# Substitutions in a minibinder against an RrF2 family transcriptional regulator

The target is an RrF2 family transcriptional regulator from Eubacteriales.

Target sequence: MQLNAKTDYAIRIVIYLAGHRGVTSAQDLSKAVGIPKQYVFSIVNELRGAGIVASTRGVNGGFYLAKAPDKVTLWDIAEITETTMQIVHVDVDSCVSMTVMPEYRLVDGVYRALQHQLEAILKIASIAEILRCAGGNPCSGLLQESRAQ

Starting binder sequence: QKSPAKKRFEKKFMALAKYIDELGEKEENLLFDIYFDAMGTDGSEEEYDEAYEEAARLIIEAQEKKQ

Predicted starting complex, target first:
Amino acid sequence: MQLNAKTDYAIRIVIYLAGHRGVTSAQDLSKAVGIPKQYVFSIVNELRGAGIVASTRGVNGGFYLAKAPDKVTLWDIAEITETTMQIVHVDVDSCVSMTVMPEYRLVDGVYRALQHQLEAILKIASIAEILRCAGGNPCSGLLQESRAQ
Amino acid sequence: QKSPAKKRFEKKFMALAKYIDELGEKEENLLFDIYFDAMGTDGSEEEYDEAYEEAARLIIEAQEKKQ
């Protein structure tokens, strides 16, 4: 189970834009994220469609963060760029399976617990919290532990 | 959901975008403007064709300047 590369690049783009004032060119963004400029089109378009990133027009145009960094989480970005953030295949027959195989309710319970933790962890990690923690300021306990190590 | 015309435009545009490094930074920014304008609307096939032709013109002009 792995987040796709587009999601990782999208997270890098948002972190970079949130940490840099003003408008960032496609070249600077491509260099900072480490991807060819041609891939920036689709990733930024998805982020623009979600209202997270905006662009300025013209020969001096570029990109900037359109939402406050404390309003954007790793969860928000992953939901945009991943096909699904559901770790369990949703199946209309799953209720029938639990009737026929009652012990599967325990497996389903484990899956729901994992899903809940995945959502909770990614929703704690706002872009503002990530940047605050990286700068040595007070931040959530999860990010504090990562910084100390 | 994207229309068939928008999907076809995006596919053609991405083939052109492989040549983005032949542009200067100013022309790169104009190429992004064309893409975002086109992707932000439900245009006609003709409107998408015009957007593609504008993008292609940027690439072709840059290639001609290097010769």

All structures and binding changes described here are computational predictions, not laboratory measurements.

## Met14→His + Phe32→Leu + Phe36→Tyr

With Met14→His + Phe32→Leu + Phe36→Tyr, predicted binding falls far below that of the reference (the best design so far, here the starting binder). Originally, Met14 in binder helix 1 rests against target Phe41. In helix 2, Phe32 contacts target Ala26, Val40, Phe41 and Phe63, while Phe36 contacts target Val44, Asn45, Arg48, Ser55 and Phe63. The variant cannot be placed reliably on the target. Disruption of this largely hydrophobic cluster is a plausible cause, although no single substitution can be blamed.

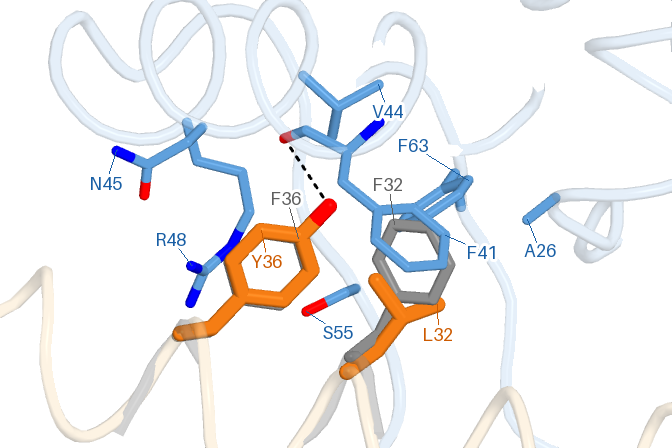
Phe32→Leu and Phe36→Tyr near target Ala26, Phe41, Arg48 and Phe63, with old side chains gray, new ones orange and target residues blue. In every panel, a dashed line is a polar contact in that particular model; the description keeps to bonds found in a majority of the models.

## Lys26→Pro + Asp42→Pro

The Lys26→Pro + Asp42→Pro variant is predicted to bind more strongly than the reference. Binder Pro26, near the start of helix 2, lies against target Val59 as the lysine did, and loop position 42 makes no lasting target contact with either residue. The contacts therefore do not explain the gain, though either proline might help by stiffening the backbone. This variant becomes the reference.

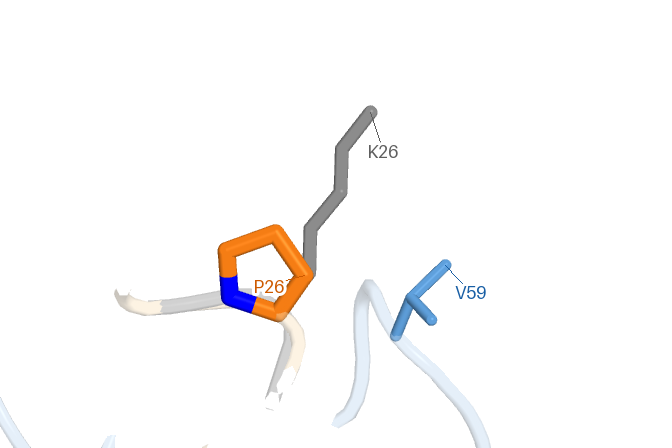
Lys26→Pro beside target Val59.

## Glu28→Asp

The complex bearing Glu28→Asp is expected to be about as tight as the reference complex. The shorter acid in binder helix 2 keeps both the packing and the salt bridge with target Lys37. In helix 1, Met14 and Ala17 shift from target Phe41 to Gln38, Asp21 loses its salt bridge to Lys37, and the Ile20 backbone gains a hydrogen bond to that lysine. Either acid appears adequate at position 28, and the reference keeps Glu28.

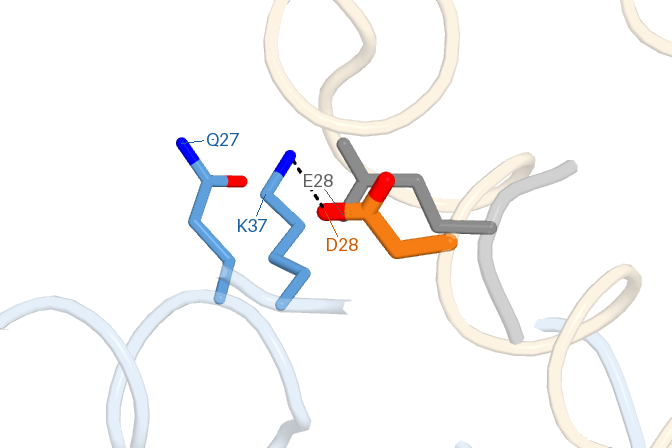
Glu28→Asp with target Gln27 and Lys37.

## Asp21→Val + Pro26→Leu + Phe32→Tyr

For Asp21→Val + Pro26→Leu + Phe32→Tyr, modelled binding worsens sharply, and no dependable bound arrangement emerges. Valine cannot reproduce the salt bridge between binder Asp21 and target Lys37, leucine replaces the proline beside target Val59, and tyrosine adds a hydroxyl to a ring in hydrophobic surroundings. Any of these could contribute. The variant is discarded.

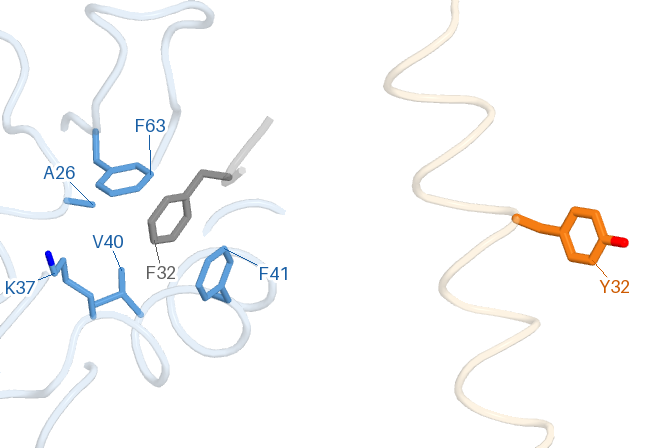
Phe32→Tyr, with the variant laid onto the earlier design's pose, near target Ala26, Val40, Phe41 and Phe63.

## Glu10→Phe

The Glu10→Phe variant is a weaker predicted binder than the reference. Position 10 lies in binder helix 1 at the edge of the interface, where both side chains only graze target Ser42. The contacts offer no clear explanation, but the ring gains no real packing to offset the loss of a soluble, helix-favoring residue. Glu10 stays.

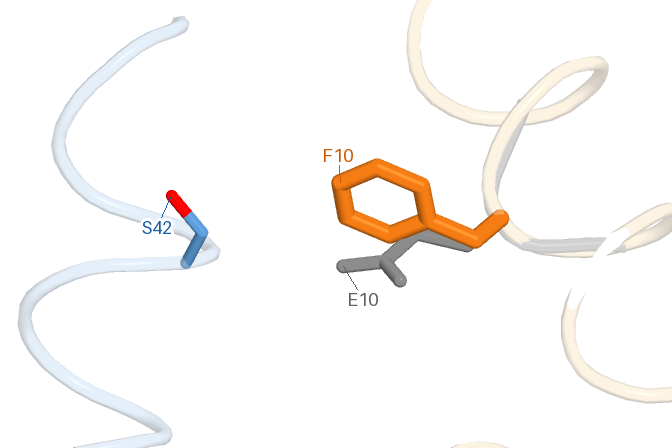
Glu10→Phe near target Ser42.

## Glu28→Met

With Glu28→Met, the modelled complex is likely looser than the reference complex. Methionine still lies against target Lys37 and also reaches target Gln27, but it cannot form the salt bridge. Since aspartate is tolerated here, the negative charge seems to matter more than side-chain length or added packing. Glu28 is retained.

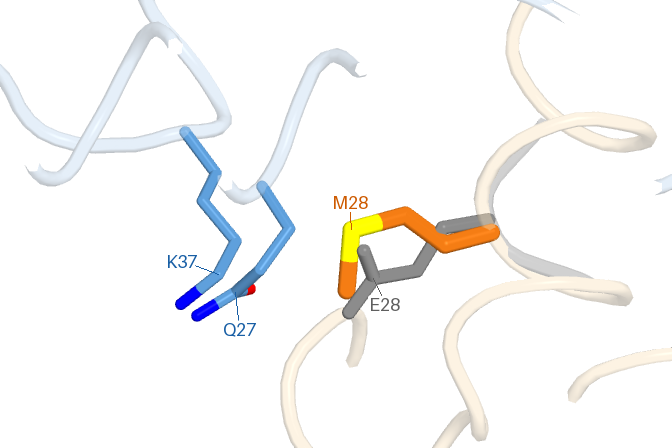
Glu28→Met with target Gln27 and Lys37.

## Asp33→Leu

Asp33→Leu causes a large drop in predicted binding. In the reference, this helix 2 aspartate sits against target Arg57 and hydrogen-bonds to the backbone of target Gly58. The variant has no well-defined binding mode. A leucine side chain can neither accept a hydrogen bond nor complement the arginine's charge, which probably makes it a poor match for this target loop. It is not kept.

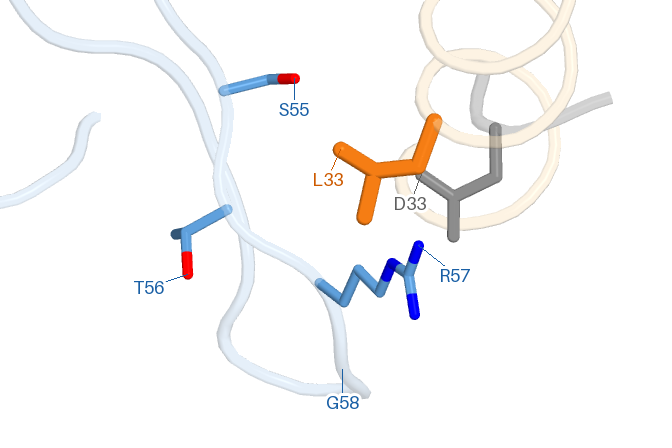
Asp33→Leu beside target Ser55, Thr56, Arg57 and Gly58.

## Asn29→Tyr + Phe32→Trp + Phe36→Asp

The Asn29→Tyr + Phe32→Trp + Phe36→Asp variant is predicted to bind far more weakly than the reference, and its position on the target is uncertain. Binder Asn29 normally nestles against target Val59 and Gly61 and hydrogen-bonds to their backbone. Larger rings at 29 and 32 may crowd the interface, while Asp36 gives up aromatic packing against target Val44 and Phe63. These effects cannot be separated, and none of the substitutions is retained.

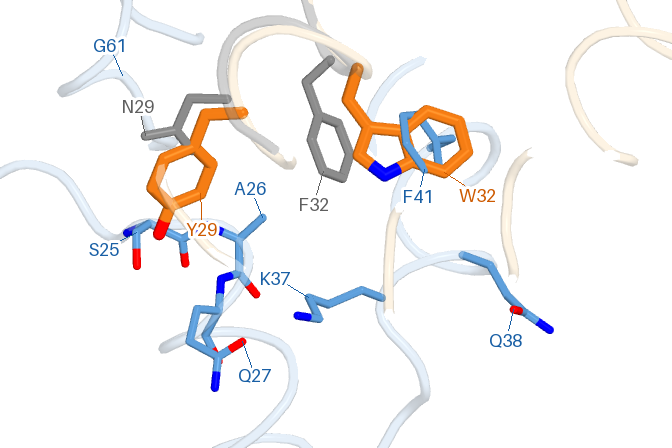
Asn29→Tyr and Phe32→Trp, with the variant laid onto the earlier design's pose, near target Ala26, Lys37, Phe41 and Gly61.

## Asp37→Ile

The complex bearing Asp37→Ile is expected to be much looser than the reference complex. Asp37, one helical turn beyond binder Asp33, forms a salt bridge with target Arg57. With isoleucine, the model finds no convincing way to dock the binder. Loss of the charge pair is the likeliest cause, although a β-branched residue may also suit the helix poorly. Asp37 stays.

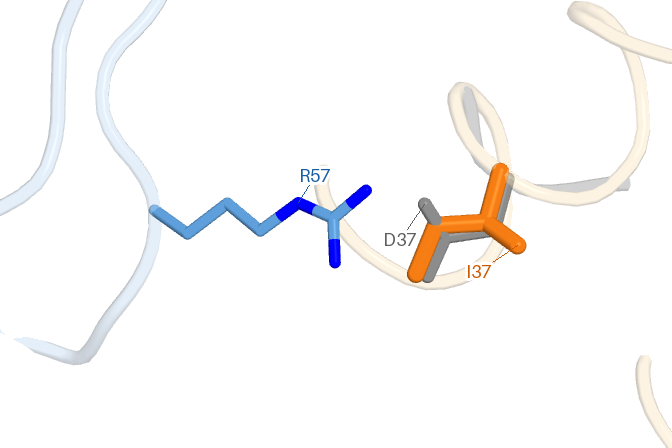
Asp37→Ile beside target Arg57.

## Gly40→Asp

Gly40→Asp improves predicted binding. The glycine, at the end of binder helix 2, has no persistent target contact, whereas the aspartate forms a salt bridge with target Arg48. Binder Met39 also comes to rest against target Asn45. The gain probably comes from giving the arginine an acidic partner while preserving the existing interface. This variant becomes the reference.

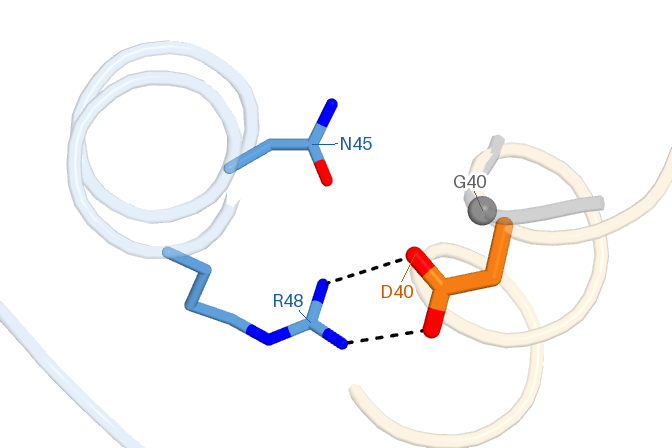
Gly40→Asp with target Asn45 and Arg48.

## Gln1→Ser + Lys2→Pro + Phe32→Val

The Gln1→Ser + Lys2→Pro + Phe32→Val variant is a much weaker predicted binder than the reference. The two N-terminal binder positions do not engage the target before or after substitution. Val32 keeps target Phe41 but loses Ala26, Val40 and Phe63, and binder Met14 and Ala17 also lose Phe41. The smaller side chain at 32 is the main suspect, though this variant does not isolate it. The reference is unchanged.

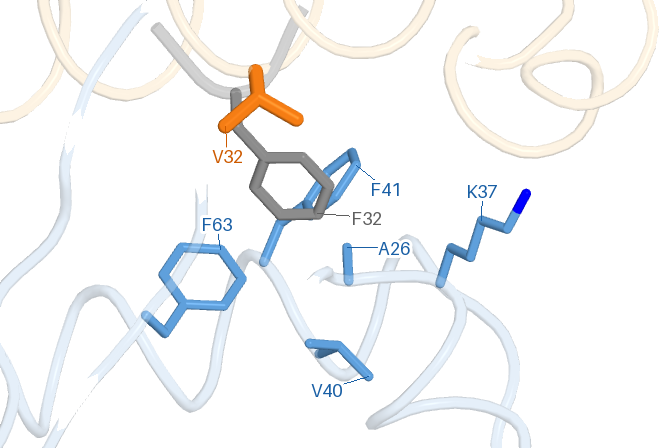
Phe32→Val near target Ala26, Lys37, Val40, Phe41 and Phe63.

## Met14→Phe + Ala15→Gly + Ala17→Leu

With Met14→Phe + Ala15→Gly + Ala17→Leu, the modelled complex is likely tighter than the reference complex. All three lie in binder helix 1. Phe14 takes over the methionine's contacts with target Phe41 and Ser42, Leu17 meets Phe41 as the alanine did, and position 15 remains outside the interface.

Elsewhere, binder Tyr35 gains a hydrogen bond to target Asn45 and binder Phe36 reaches Phe41, while binder Ile20 and Leu31 lose that ring and Leu30 loses target Gly58. Larger hydrophobic side chains may cover Phe41 better, but the credit belongs to the set, which is carried into the new reference.

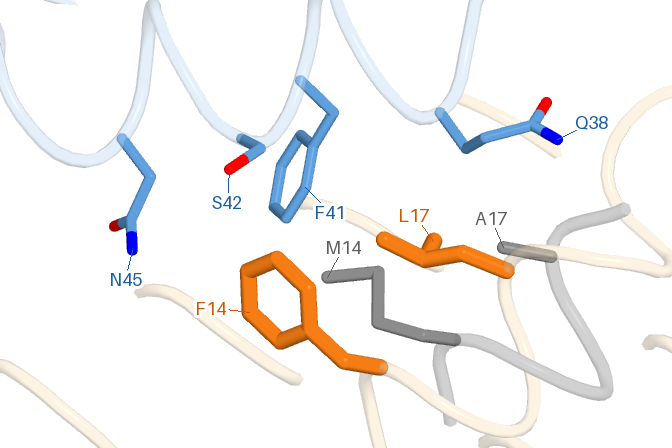
Met14→Phe and Ala17→Leu with target Gln38, Phe41, Ser42 and Asn45.

## Lys6→Arg + Lys18→Pro

For Lys6→Arg + Lys18→Pro, predicted binding worsens. Neither helix 1 lysine has a stable target contact, nor does Arg6, and Pro18 only brushes target Gln38. The contacts do not account for the loss. Proline within a helix removes a backbone hydrogen bond, so it may distort the segment presenting binder Phe14 and Leu17. Both lysines are retained.

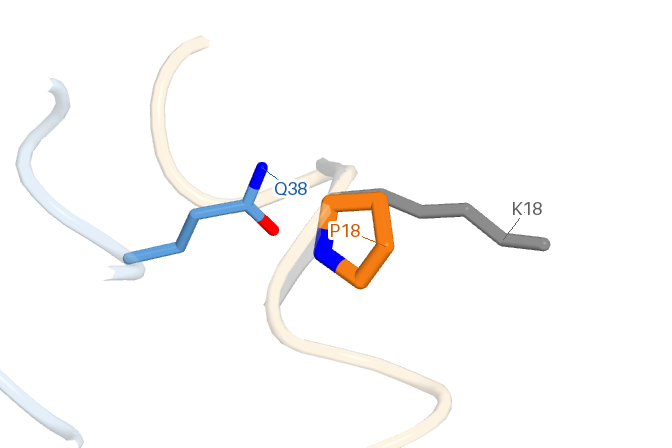
Lys18→Pro near target Gln38.

## Phe32→Val

The Phe32→Val variant is predicted to bind far more weakly than the reference. Valine still touches target Phe41 and Phe63 but no longer reaches Ala26. The hydrogen bond from binder Tyr35 to target Asn45 disappears, as does the contact between binder Phe36 and target Phe41, and new peripheral contacts do not compensate. This isolated substitution suggests that hydrophobicity is not enough and that the site needs the reach of the phenyl ring. Phe32 stays.

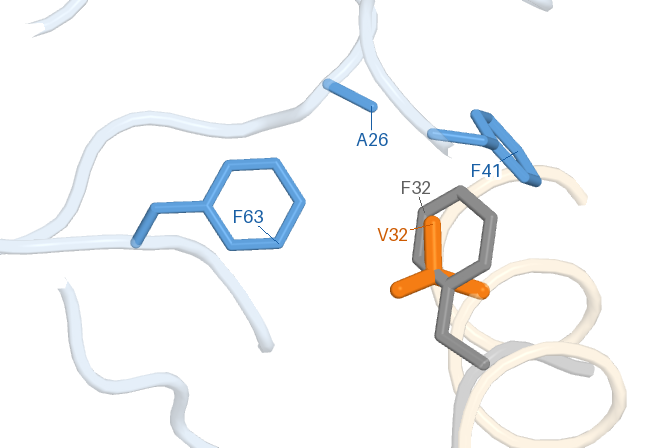
Phe32→Val with target Ala26, Phe41 and Phe63.

## Phe14→Trp + Asn29→Ile

The complex bearing Phe14→Trp + Asn29→Ile is expected to be much looser than the reference complex. Trp14 preserves the contacts with target Phe41 and Ser42. Ile29, however, loses the hydrogen bonds to the backbone of target Val59 and Gly61 and only skims that loop, while binder Pro26 and Leu30 also lose Val59. Release of the loop plausibly outweighs a new salt bridge between binder Asp40 and target Arg57, although tryptophan may share the blame. Neither substitution is kept.

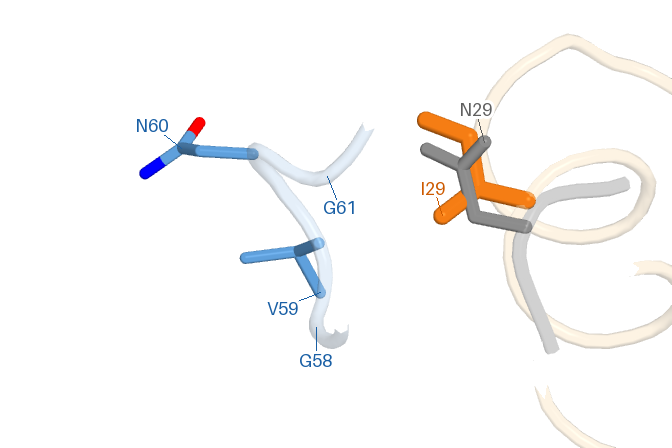
Asn29→Ile beside target Gly58, Val59, Asn60 and Gly61.

## Glu10→Leu + Asp33→Gln + Tyr35→Leu

With Glu10→Leu + Asp33→Gln + Tyr35→Leu, modelled binding declines steeply. Leu10 loses a marginal contact with target Asn45. Gln33 keeps the contact with target Arg57 and the hydrogen bond to the Gly58 backbone, but lacks the negative charge. Leu35 still touches Asn45, without the tyrosine's hydrogen bond or its packing against target Phe41. Binder Phe36 also loses Phe41, while Ile20 and Leu31 regain it. Both the lost charge and the lost ring are plausible causes, and the variant is discarded.

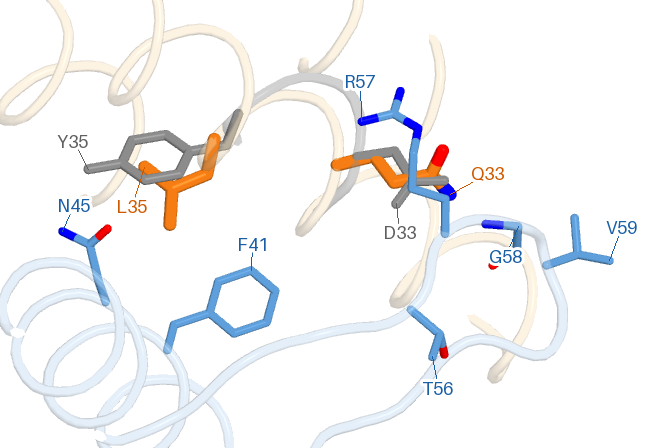
Asp33→Gln and Tyr35→Leu near target Phe41, Asn45, Arg57 and Gly58.

## Lys7→Ile + Ile20→Val + Phe32→Val

The Lys7→Ile + Ile20→Val + Phe32→Val variant is a weaker predicted binder than the reference. In binder helix 1, position 7 remains clear of the target and Val20 retains the contact with target Lys37. Val32 again loses target Ala26, and the same Tyr35 hydrogen bond and Phe36 contact disappear. The decline is smaller than with Phe32→Val alone; new contacts of binder Glu25 with target Ser25 and binder Glu28 with target Gln27 might soften it. The reference stands.

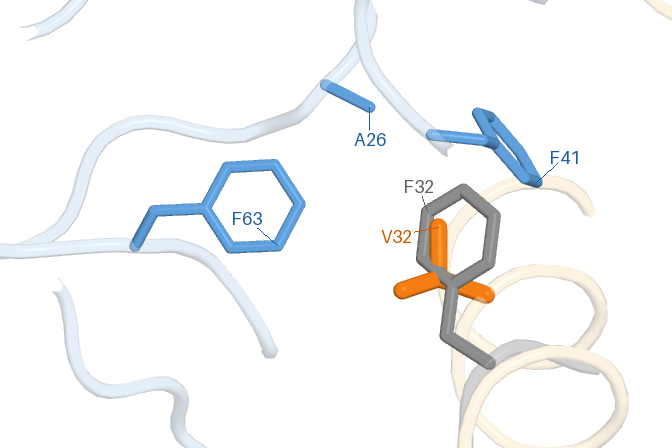
Phe32→Val beside target Ala26, Phe41 and Phe63.

## Final design and target preferences

The best design combines Met14→Phe + Ala15→Gly + Ala17→Leu + Lys26→Pro + Gly40→Asp + Asp42→Pro. It is predicted to bind far better than the starting binder, with a confidently modelled interface.

Final binder sequence: QKSPAKKRFEKKFFGLLKYIDELGEPEENLLFDIYFDAMDTPGSEEEYDEAYEEAARLIIEAQEKKQ

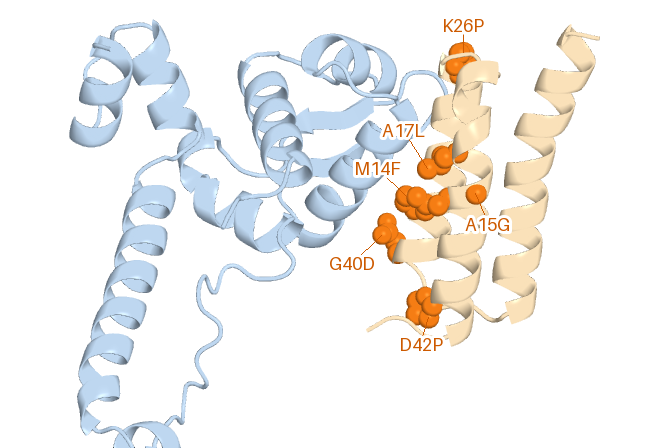
The final complex, with the target pale blue, the binder pale orange and side chains that differ from the start shown as orange spheres.

The predictions favor a hydrophobic, largely aromatic cluster around target Phe41, supplied by binder Phe13, Phe14, Leu17, Phe32, Tyr35 and Phe36. Phe32, which also reaches target Ala26 and Phe63, has the clearest support: every variant replacing it fares worse, although only valine is tested alone.

Around this cluster, the predictions favor acids facing the target's basic residues: binder Asp21 and either acid at 28 for Lys37, Asp33 and Asp37 for Arg57, and Asp40 for Arg48. They also favor keeping hydrogen-bonding side chains at binder positions 29 and 33, facing the backbone of target Gly58, Val59 and Gly61. Prolines at binder positions 26 and 42 are beneficial as a pair.

The changes to avoid, according to the predictions, are shrinking Phe32, replacing the acids at 28, 33 or 37 with hydrophobic residues, and adding a ring at peripheral position 10. Replacing Asn29 or placing proline within helix 1 also looks unfavorable, though both are seen only alongside other substitutions.